Designing a nanobody against a bacterial Roadblock/LAMTOR2 domain-containing protein

Target, a bacterial Roadblock/LAMTOR2 domain-containing protein: MLKHLLISNDGLMIASALPTGVDEDRVGAMSAALLSLGDRAGRELARGSIDRIMIQGEKGYVIMTSSGDEAVLTIMAKPNAKLGLIFLDIKRASEALAKLI

Starting nanobody, numbered sequentially along the chain: QVQLVESGGGLVQAGGSLRLSCVVSGSIDSFLAAGWYRQAPGKQRELVAAILSNDVPFYVDSVKGRFTISKDNAKKTVYLQMNSLKPEDTADYFCNLVQEDSSGDSVWGQGTQVTVSS

The predicted pose of the binder on its target:
Amino acid sequence: MLKHLLISNDGLMIASALPTGVDEDRVGAMSAALLSLGDRAGRELARGSIDRIMIQGEKGYVIMTSSGDEAVLTIMAKPNAKLGLIFLDIKRASEALAKLI
Amino acid sequence: QVQLVESGGGLVQAGGSLRLSCVVSGSIDSFLAAGWYRQAPGKQRELVAAILSNDVPFYVDSVKGRFTISKDNAKKTVYLQMNSLKPEDTADYFCNLVQEDSSGDSVWGQGTQVTVSS
Repeated sequence: MLKHLLISNDGLMIASALPTGVDEDRVGAMSAALLSLGDRAGRELARGSIDRIMIQGEKGYVIMTSSGDEAVLTIMAKPNAKLGLIFLDIKRASEALAKLI
Repeated sequence: QVQLVESGGGLVQAGGSLRLSCVVSGSIDSFLAAGWYRQAPGKQRELVAAILSNDVPFYVDSVKGRFTISKDNAKKTVYLQMNSLKPEDTADYFCNLVQEDSSGDSVWGQGTQVTVSS
């Protein structure tokens, strides 16, 4: 069962596991569904296993990745975020959480 | 080789507080995360809280709002502040580290016992 973990990284903001006003179960379900569809699309389009899904909107990014078989890491970032640094942080966090769980 | 020593456990009444410490010694180049785990008799060890190297914390649902994980890099110490303790929190508590290199898996320490009486 994938566990939902929410981290906001606008370069500065970190959403706790229990942010007020955020429905963790709904965000978790959406993230898991998107990752599942993305993984299937990646296989169909000969891109192999996916690393992440990124939603780029006018007010920034939502980036979702699996952390092992047990968790989903979801990160929100502002539009001016330095994506290269964010991707590095996500990779480190995903690896660490997968080993912790 | 990394060594982990847990301390701070004890007997406490329900509603009470304890602060656990995990002192890390040995060769540590860098780490990705630290975690606190607990194991009740006859049960598997489970993660309770984690803190990433950038100080981002994570908690399992059963302890959110009651437990706080933190670290002090200068003292090589990871803490778990446990508030509003309940009898179901009774367990042996262990810490562990995740490192970047081939030493990512640490040997478990002896743990520290927390007993919460009603």

All structures and binding outcomes here are computed rather than measured.

Trial 1. Is the V56->T variant, altered in CDR2, predicted to improve on the running best, which is the starting design?

Result: No, it is roughly equal. Binder V56 has no stable contact with the target, while threonine rests against H4 on a target strand. That small addition seems to count for little, and valine stays.

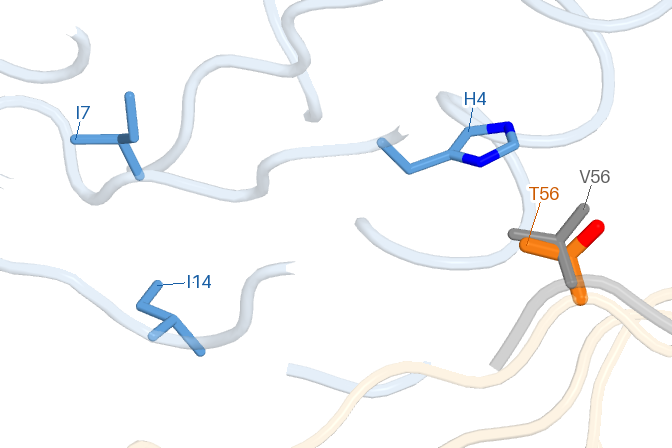
V56->T near target H4, I7 and I14, with the old side chain gray, the new one orange and target residues blue. These views use one predicted model apiece and draw its polar contacts as dashes; a bond that most other predictions lack is treated as absent in the text.

Trial 2. Is the F31->Y variant, altered in CDR1, expected to bind more tightly than the running best?

Result: No, about as tightly. Either ring only grazes target R92, so the added hydroxyl appears to have no role. Binder A50 gains contact with target L100, but the replacement is not kept.

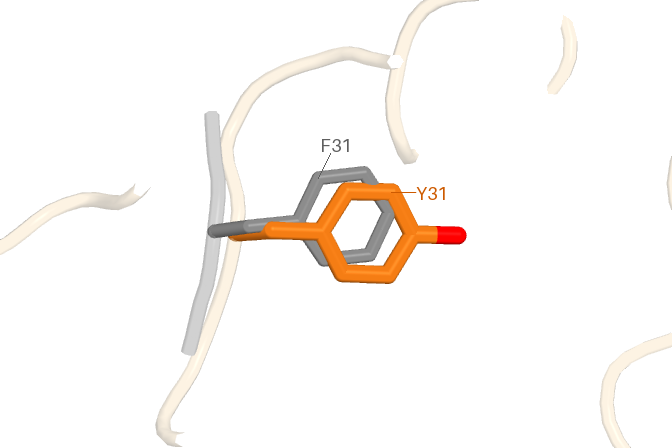
F31->Y, with no target residue close enough to be drawn.

Trial 3. Which label fits the predicted effect of F58->W in CDR2: beneficial, detrimental or neutral?

Result: Detrimental. Binder F58 lies against a hydrophobic cluster of target leucines, L5, L73 and L97. With tryptophan, no reliable bound structure emerges. The larger ring may not fit with its present neighbors, and phenylalanine stays.

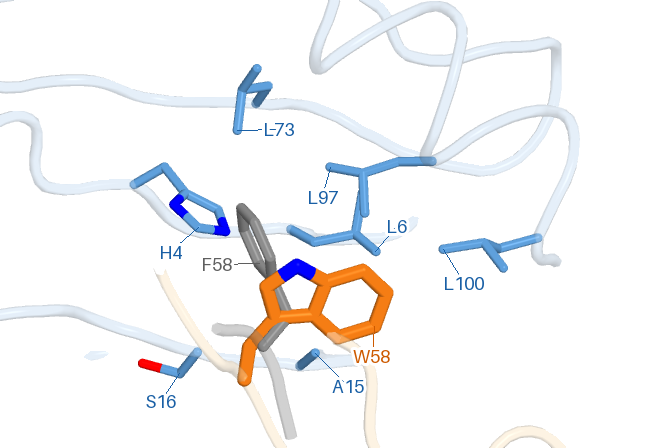
F58->W near target H4, L73, L97 and L100.

Trial 4. Are G35->R in CDR1 and F58->Y in CDR2 together predicted to damage the interface?

Result: Yes, binding likely suffers greatly, and the variant cannot be placed with confidence. Binder G35 just brushes target L100, where a long, charged arginine may lack room. Tyrosine would bring a polar hydroxyl to the leucines that F58 covers. Either could be responsible, and neither is kept.

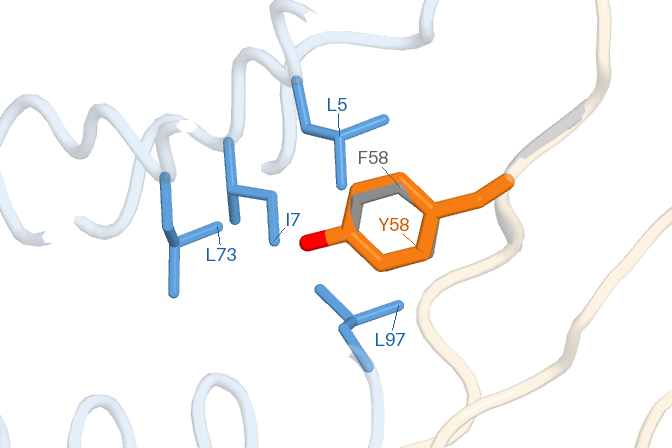
F58->Y laid onto the earlier design's pose, near target L5, I7, L73 and L97.

Trial 5. How does G35->Q alone look for predicted binding?

Result: Very poor; binding deteriorates sharply and the pose becomes uncertain. Glutamine is uncharged, so charge is not needed to cause trouble here. The space by target L100 probably cannot take a long polar side chain, and glycine stays.

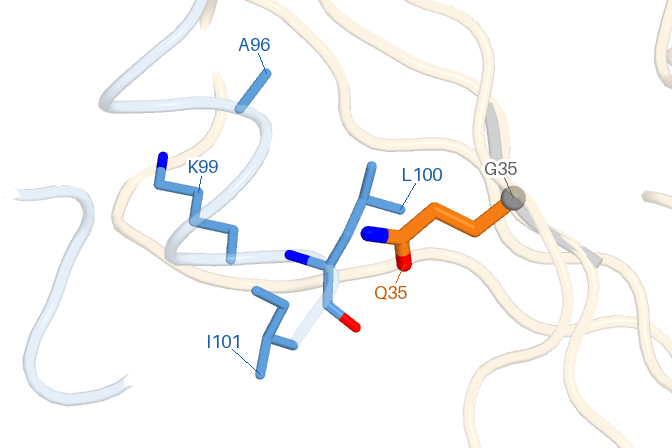
G35->Q laid onto the earlier design's pose, near target A96, K99, L100 and I101.

Trial 6. Is the variant with A33->G in CDR1 and V98->I in CDR3 predicted to improve on the running best?

Result: No, it is a large step backward, with no dependable pose. Binder A33 touches target L100, and binder V98 sits against target K99 and L100. One replacement removes a methyl group and the other adds one at the same helix end. Their effects cannot be separated, and both are dropped.

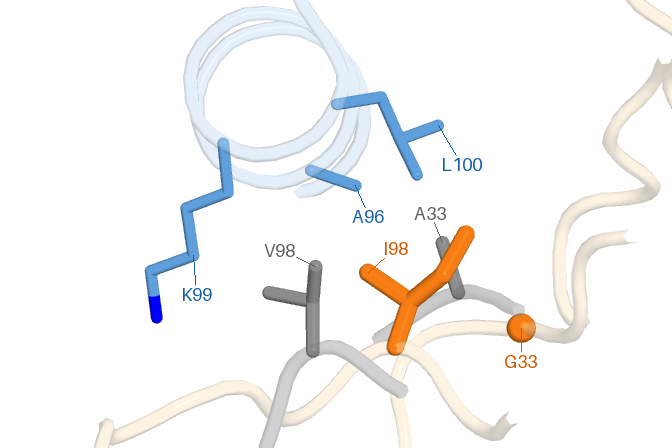
V98->I and A33->G near target A96, K99 and L100.

Trial 7. With G35->N, F58->L and the CDR3 replacement E100->D, is the binder expected to hold more tightly than the running best?

Result: No, far less tightly, and its placement is unresolved. Asparagine adds polar bulk near target L100, leucine removes the ring from the leucine cluster, and aspartate shortens the side chain that forms a salt bridge with target R92. Trial 5 makes position 35 a suspect, without proving it. None is kept.

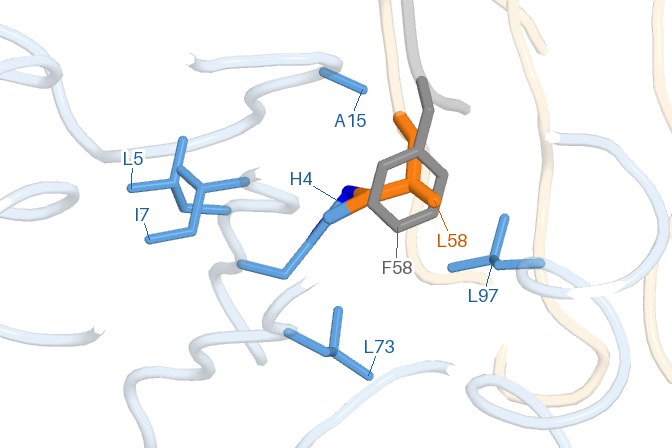
F58->L near target H4, L5, L73 and L97.

Trial 8. Is V56->F predicted to be beneficial, detrimental or neutral?

Result: Neutral. Phenylalanine reaches target L2 and H4, where valine makes no lasting contact. As with threonine, touching this part of the target seems insufficient, so the running best is unchanged.

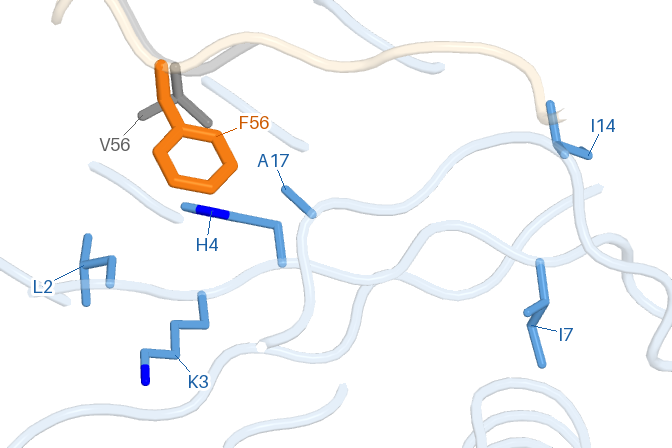
V56->F near target L2, K3, H4 and I7.

Trial 9. Is F58->I predicted to damage the interface?

Result: No, binding likely holds. Isoleucine keeps target L97 and exchanges L5 and L73 for H4. Binder A50 meets target L100 and binder K64 hydrogen-bonds to the backbone of target S16, while binder L52 loses target L97. These shifts appear to balance, suggesting that a ring is not essential at 58. Phenylalanine nonetheless stays.

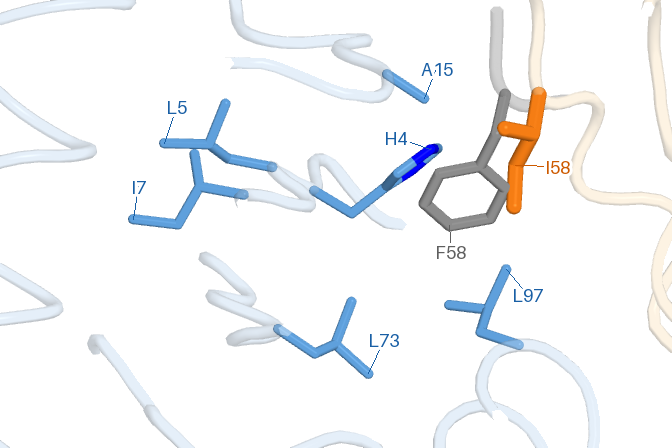
F58->I near target H4, L5, L73 and L97.

Trial 10. How do L52->F, V56->W and F58->W, all in CDR2, look together for predicted binding?

Result: Promising: binding improves, and this becomes the running best. Binder W56 spans target L2, H4, I75, D89, I90 and A93, bridging strands and helix with its broad ring. Binder F52 keeps target A93 and trades L97 for A96. Binder W58 leaves the leucine cluster for target L6, I14 and A15, hydrogen-bonding to the I14 backbone. Binder N54 also gains target D89, while binder A33 loosens from target L100.

F58->W is unfavorable alone, so its effect evidently depends on its neighbors. The burial of W56 is a plausible source of the gain, but no variant isolates it.

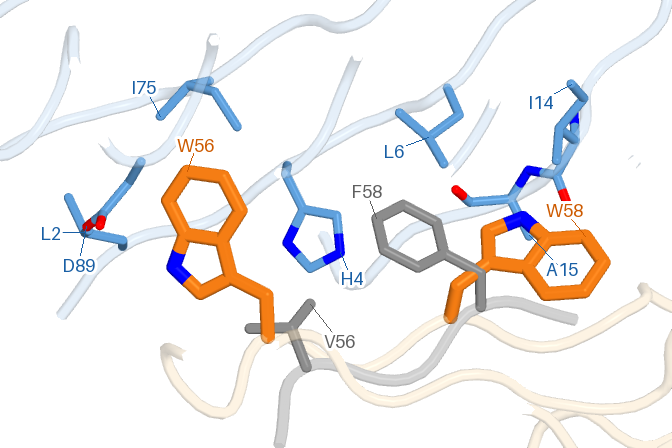
F58->W and V56->W near target L2, H4, L6, I14, I75 and D89.

Trial 11. Is the variant with L32->E in CDR1 and F52->E predicted to improve on the running best?

Result: No, it is a step backward, without a convincing pose. Binder L32 rests on target R92 and A96, and binder F52 on target A93 and A96. Although R92 offers a positive charge, two carboxylates probably make poor covers for the helix's nonpolar alanines. Both replacements are discarded.

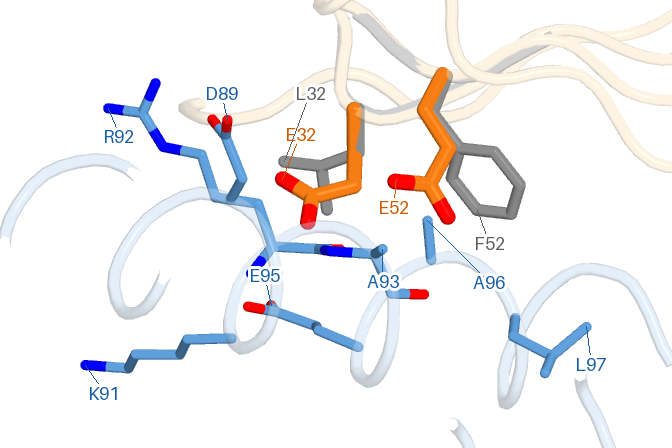
F52->E and L32->E laid onto the earlier design's pose, near target R92, A93, A96 and L97.

Trial 12. Is the S106->T variant, altered in CDR3, expected to bind more tightly than the running best?

Result: No, about as tightly. Neither residue engages the target consistently, so the extra methyl presumably has nothing to bury against. Serine stays.

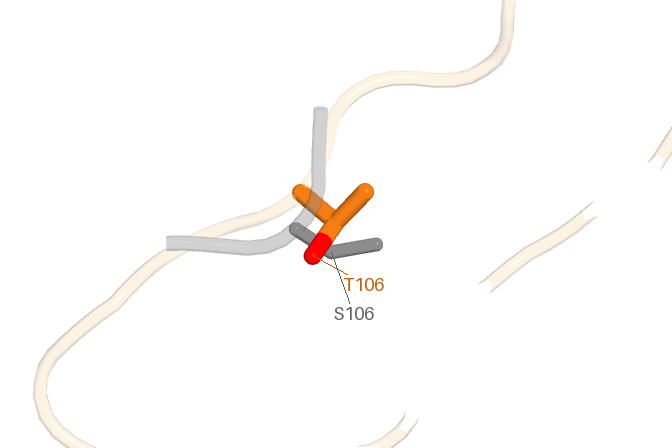
S106->T, with no target residue close enough to be drawn.

Trial 13. Is A33->G alone predicted to be beneficial, detrimental or neutral?

Result: Beneficial, and it is carried forward. By now binder A33 only skims target A96 and L100, and glycine skims just A96. Binder F52 gains target L5, so removing the methyl may let that ring settle further in. The loss in trial 6 could therefore reflect V98->I, or the earlier CDR2 surroundings.

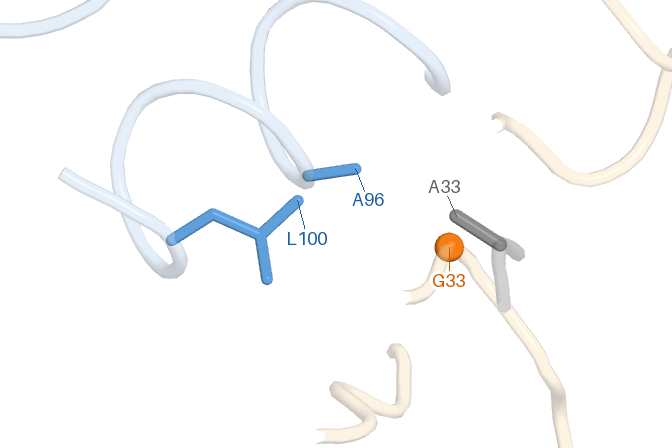
A33->G near target A96 and L100.

Trial 14. Are G33->Y and the CDR2 replacements S53->E and P57->V together predicted to damage the interface?

Result: Yes, binding likely suffers badly, and no trustworthy pose remains. Binder G33, S53 and P57 lightly touch target A96, R92 and L5, respectively. Tyrosine may crowd the helix, glutamate adds charge, and losing proline may loosen the loop. The blame cannot be assigned, and all three are dropped.

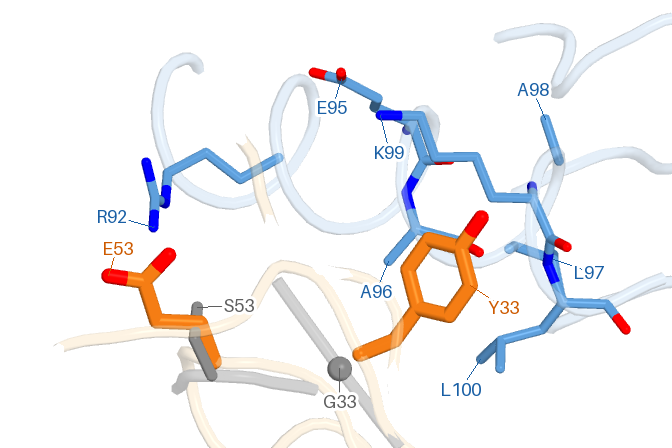
G33->Y and S53->E laid onto the earlier design's pose, near target R92, A96 and L100.

Trial 15. How does A50->L in CDR2 look for predicted binding?

Result: Promising: binding improves, giving a new running best. Alanine scarcely reaches target L100, whereas leucine packs against it, probably filling a hydrophobic gap. Binder Y37 gives up its own packing on that residue, and binder W56 gains a hydrogen bond to target N9.

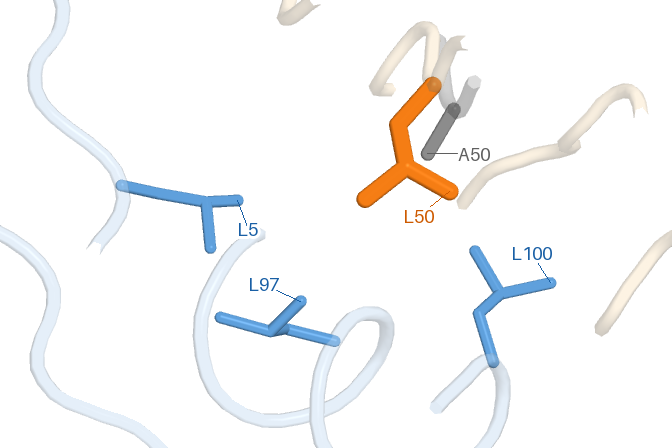
A50->L near target L5, L97 and L100.

Trial 16. Is the S103->D variant, altered in CDR3, predicted to improve on the running best?

Result: No, it is roughly equal. Neither serine nor aspartate holds a contact with the target, so the new charge apparently finds no partner. Serine stays.

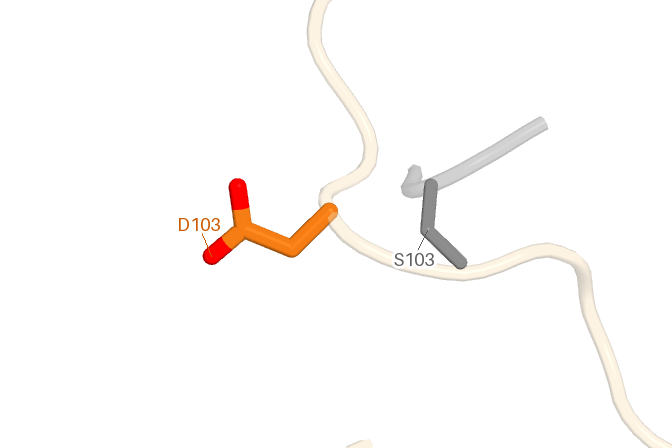
S103->D, with no target residue close enough to be drawn.

Trial 17. With N54->S and D55->G in CDR2, is the binder expected to hold more tightly than the running best?

Result: Yes, more tightly, and both are kept. Binder S54 still lies against target D89 but lacks the hydrogen bond that N54 makes to it. Position 55 has no persistent contact either way. The contacts do not explain the gain; less negative charge near D89 or an easier loop turn might contribute.

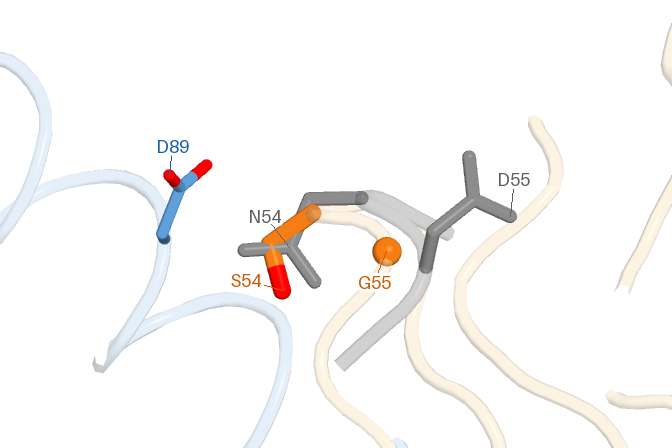
N54->S and D55->G near target D89.

The best design overall carries A33->G, A50->L, L52->F, N54->S, D55->G, V56->W and F58->W. It is predicted to bind far better than the start, with a confidently modelled interface.

Final nanobody: QVQLVESGGGLVQAGGSLRLSCVVSGSIDSFLGAGWYRQAPGKQRELVALIFSSGWPWYVDSVKGRFTISKDNAKKTVYLQMNSLKPEDTADYFCNLVQEDSSGDSVWGQGTQVTVSS

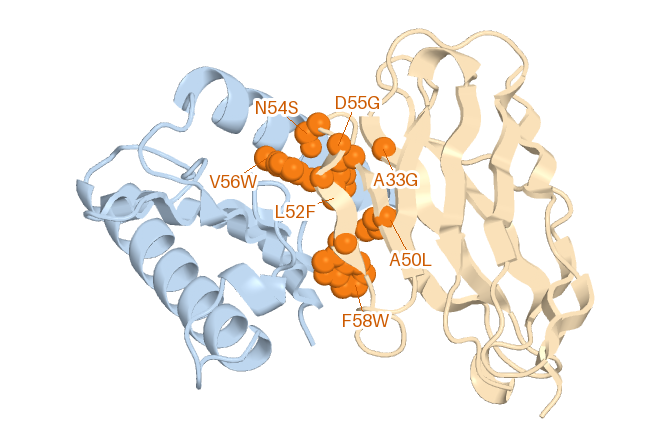
The whole final complex, with the target pale blue, the binder pale orange and side chains that differ from the start as orange spheres.

For this target, the predictions favor broad hydrophobic coverage of the helix around A93 and the neighboring strands, chiefly by large CDR2 side chains. Binder F52 covers target L5, I7, A93, A96 and L97. Binder W56 covers target I7, I75, D89, I90 and A93 and hydrogen-bonds to N9. Binder W58 ends up on target L5 and is favored only in combination with these two. Binder L32 adds nonpolar cover along target R92, E95 and A96.

Target L100 is the other focus, surrounded by binder L50, N96 and V98, with binder Y37 hydrogen-bonding to its backbone. Leucine is preferred to alanine at 50. In the framework, binder K64 forms a salt bridge with target E24, although binder D61 places a like charge nearby.

The predictions also favor glycine at binder positions 33 and 35, and serine with glycine at 54 and 55. They argue against larger polar residues at 35, paired glutamates at 32 and 52, and the combination of tyrosine at 33, glutamate at 53 and valine at 57. The replacements tried at 31, 103 and 106, which make little or no contact, offer no predicted gain.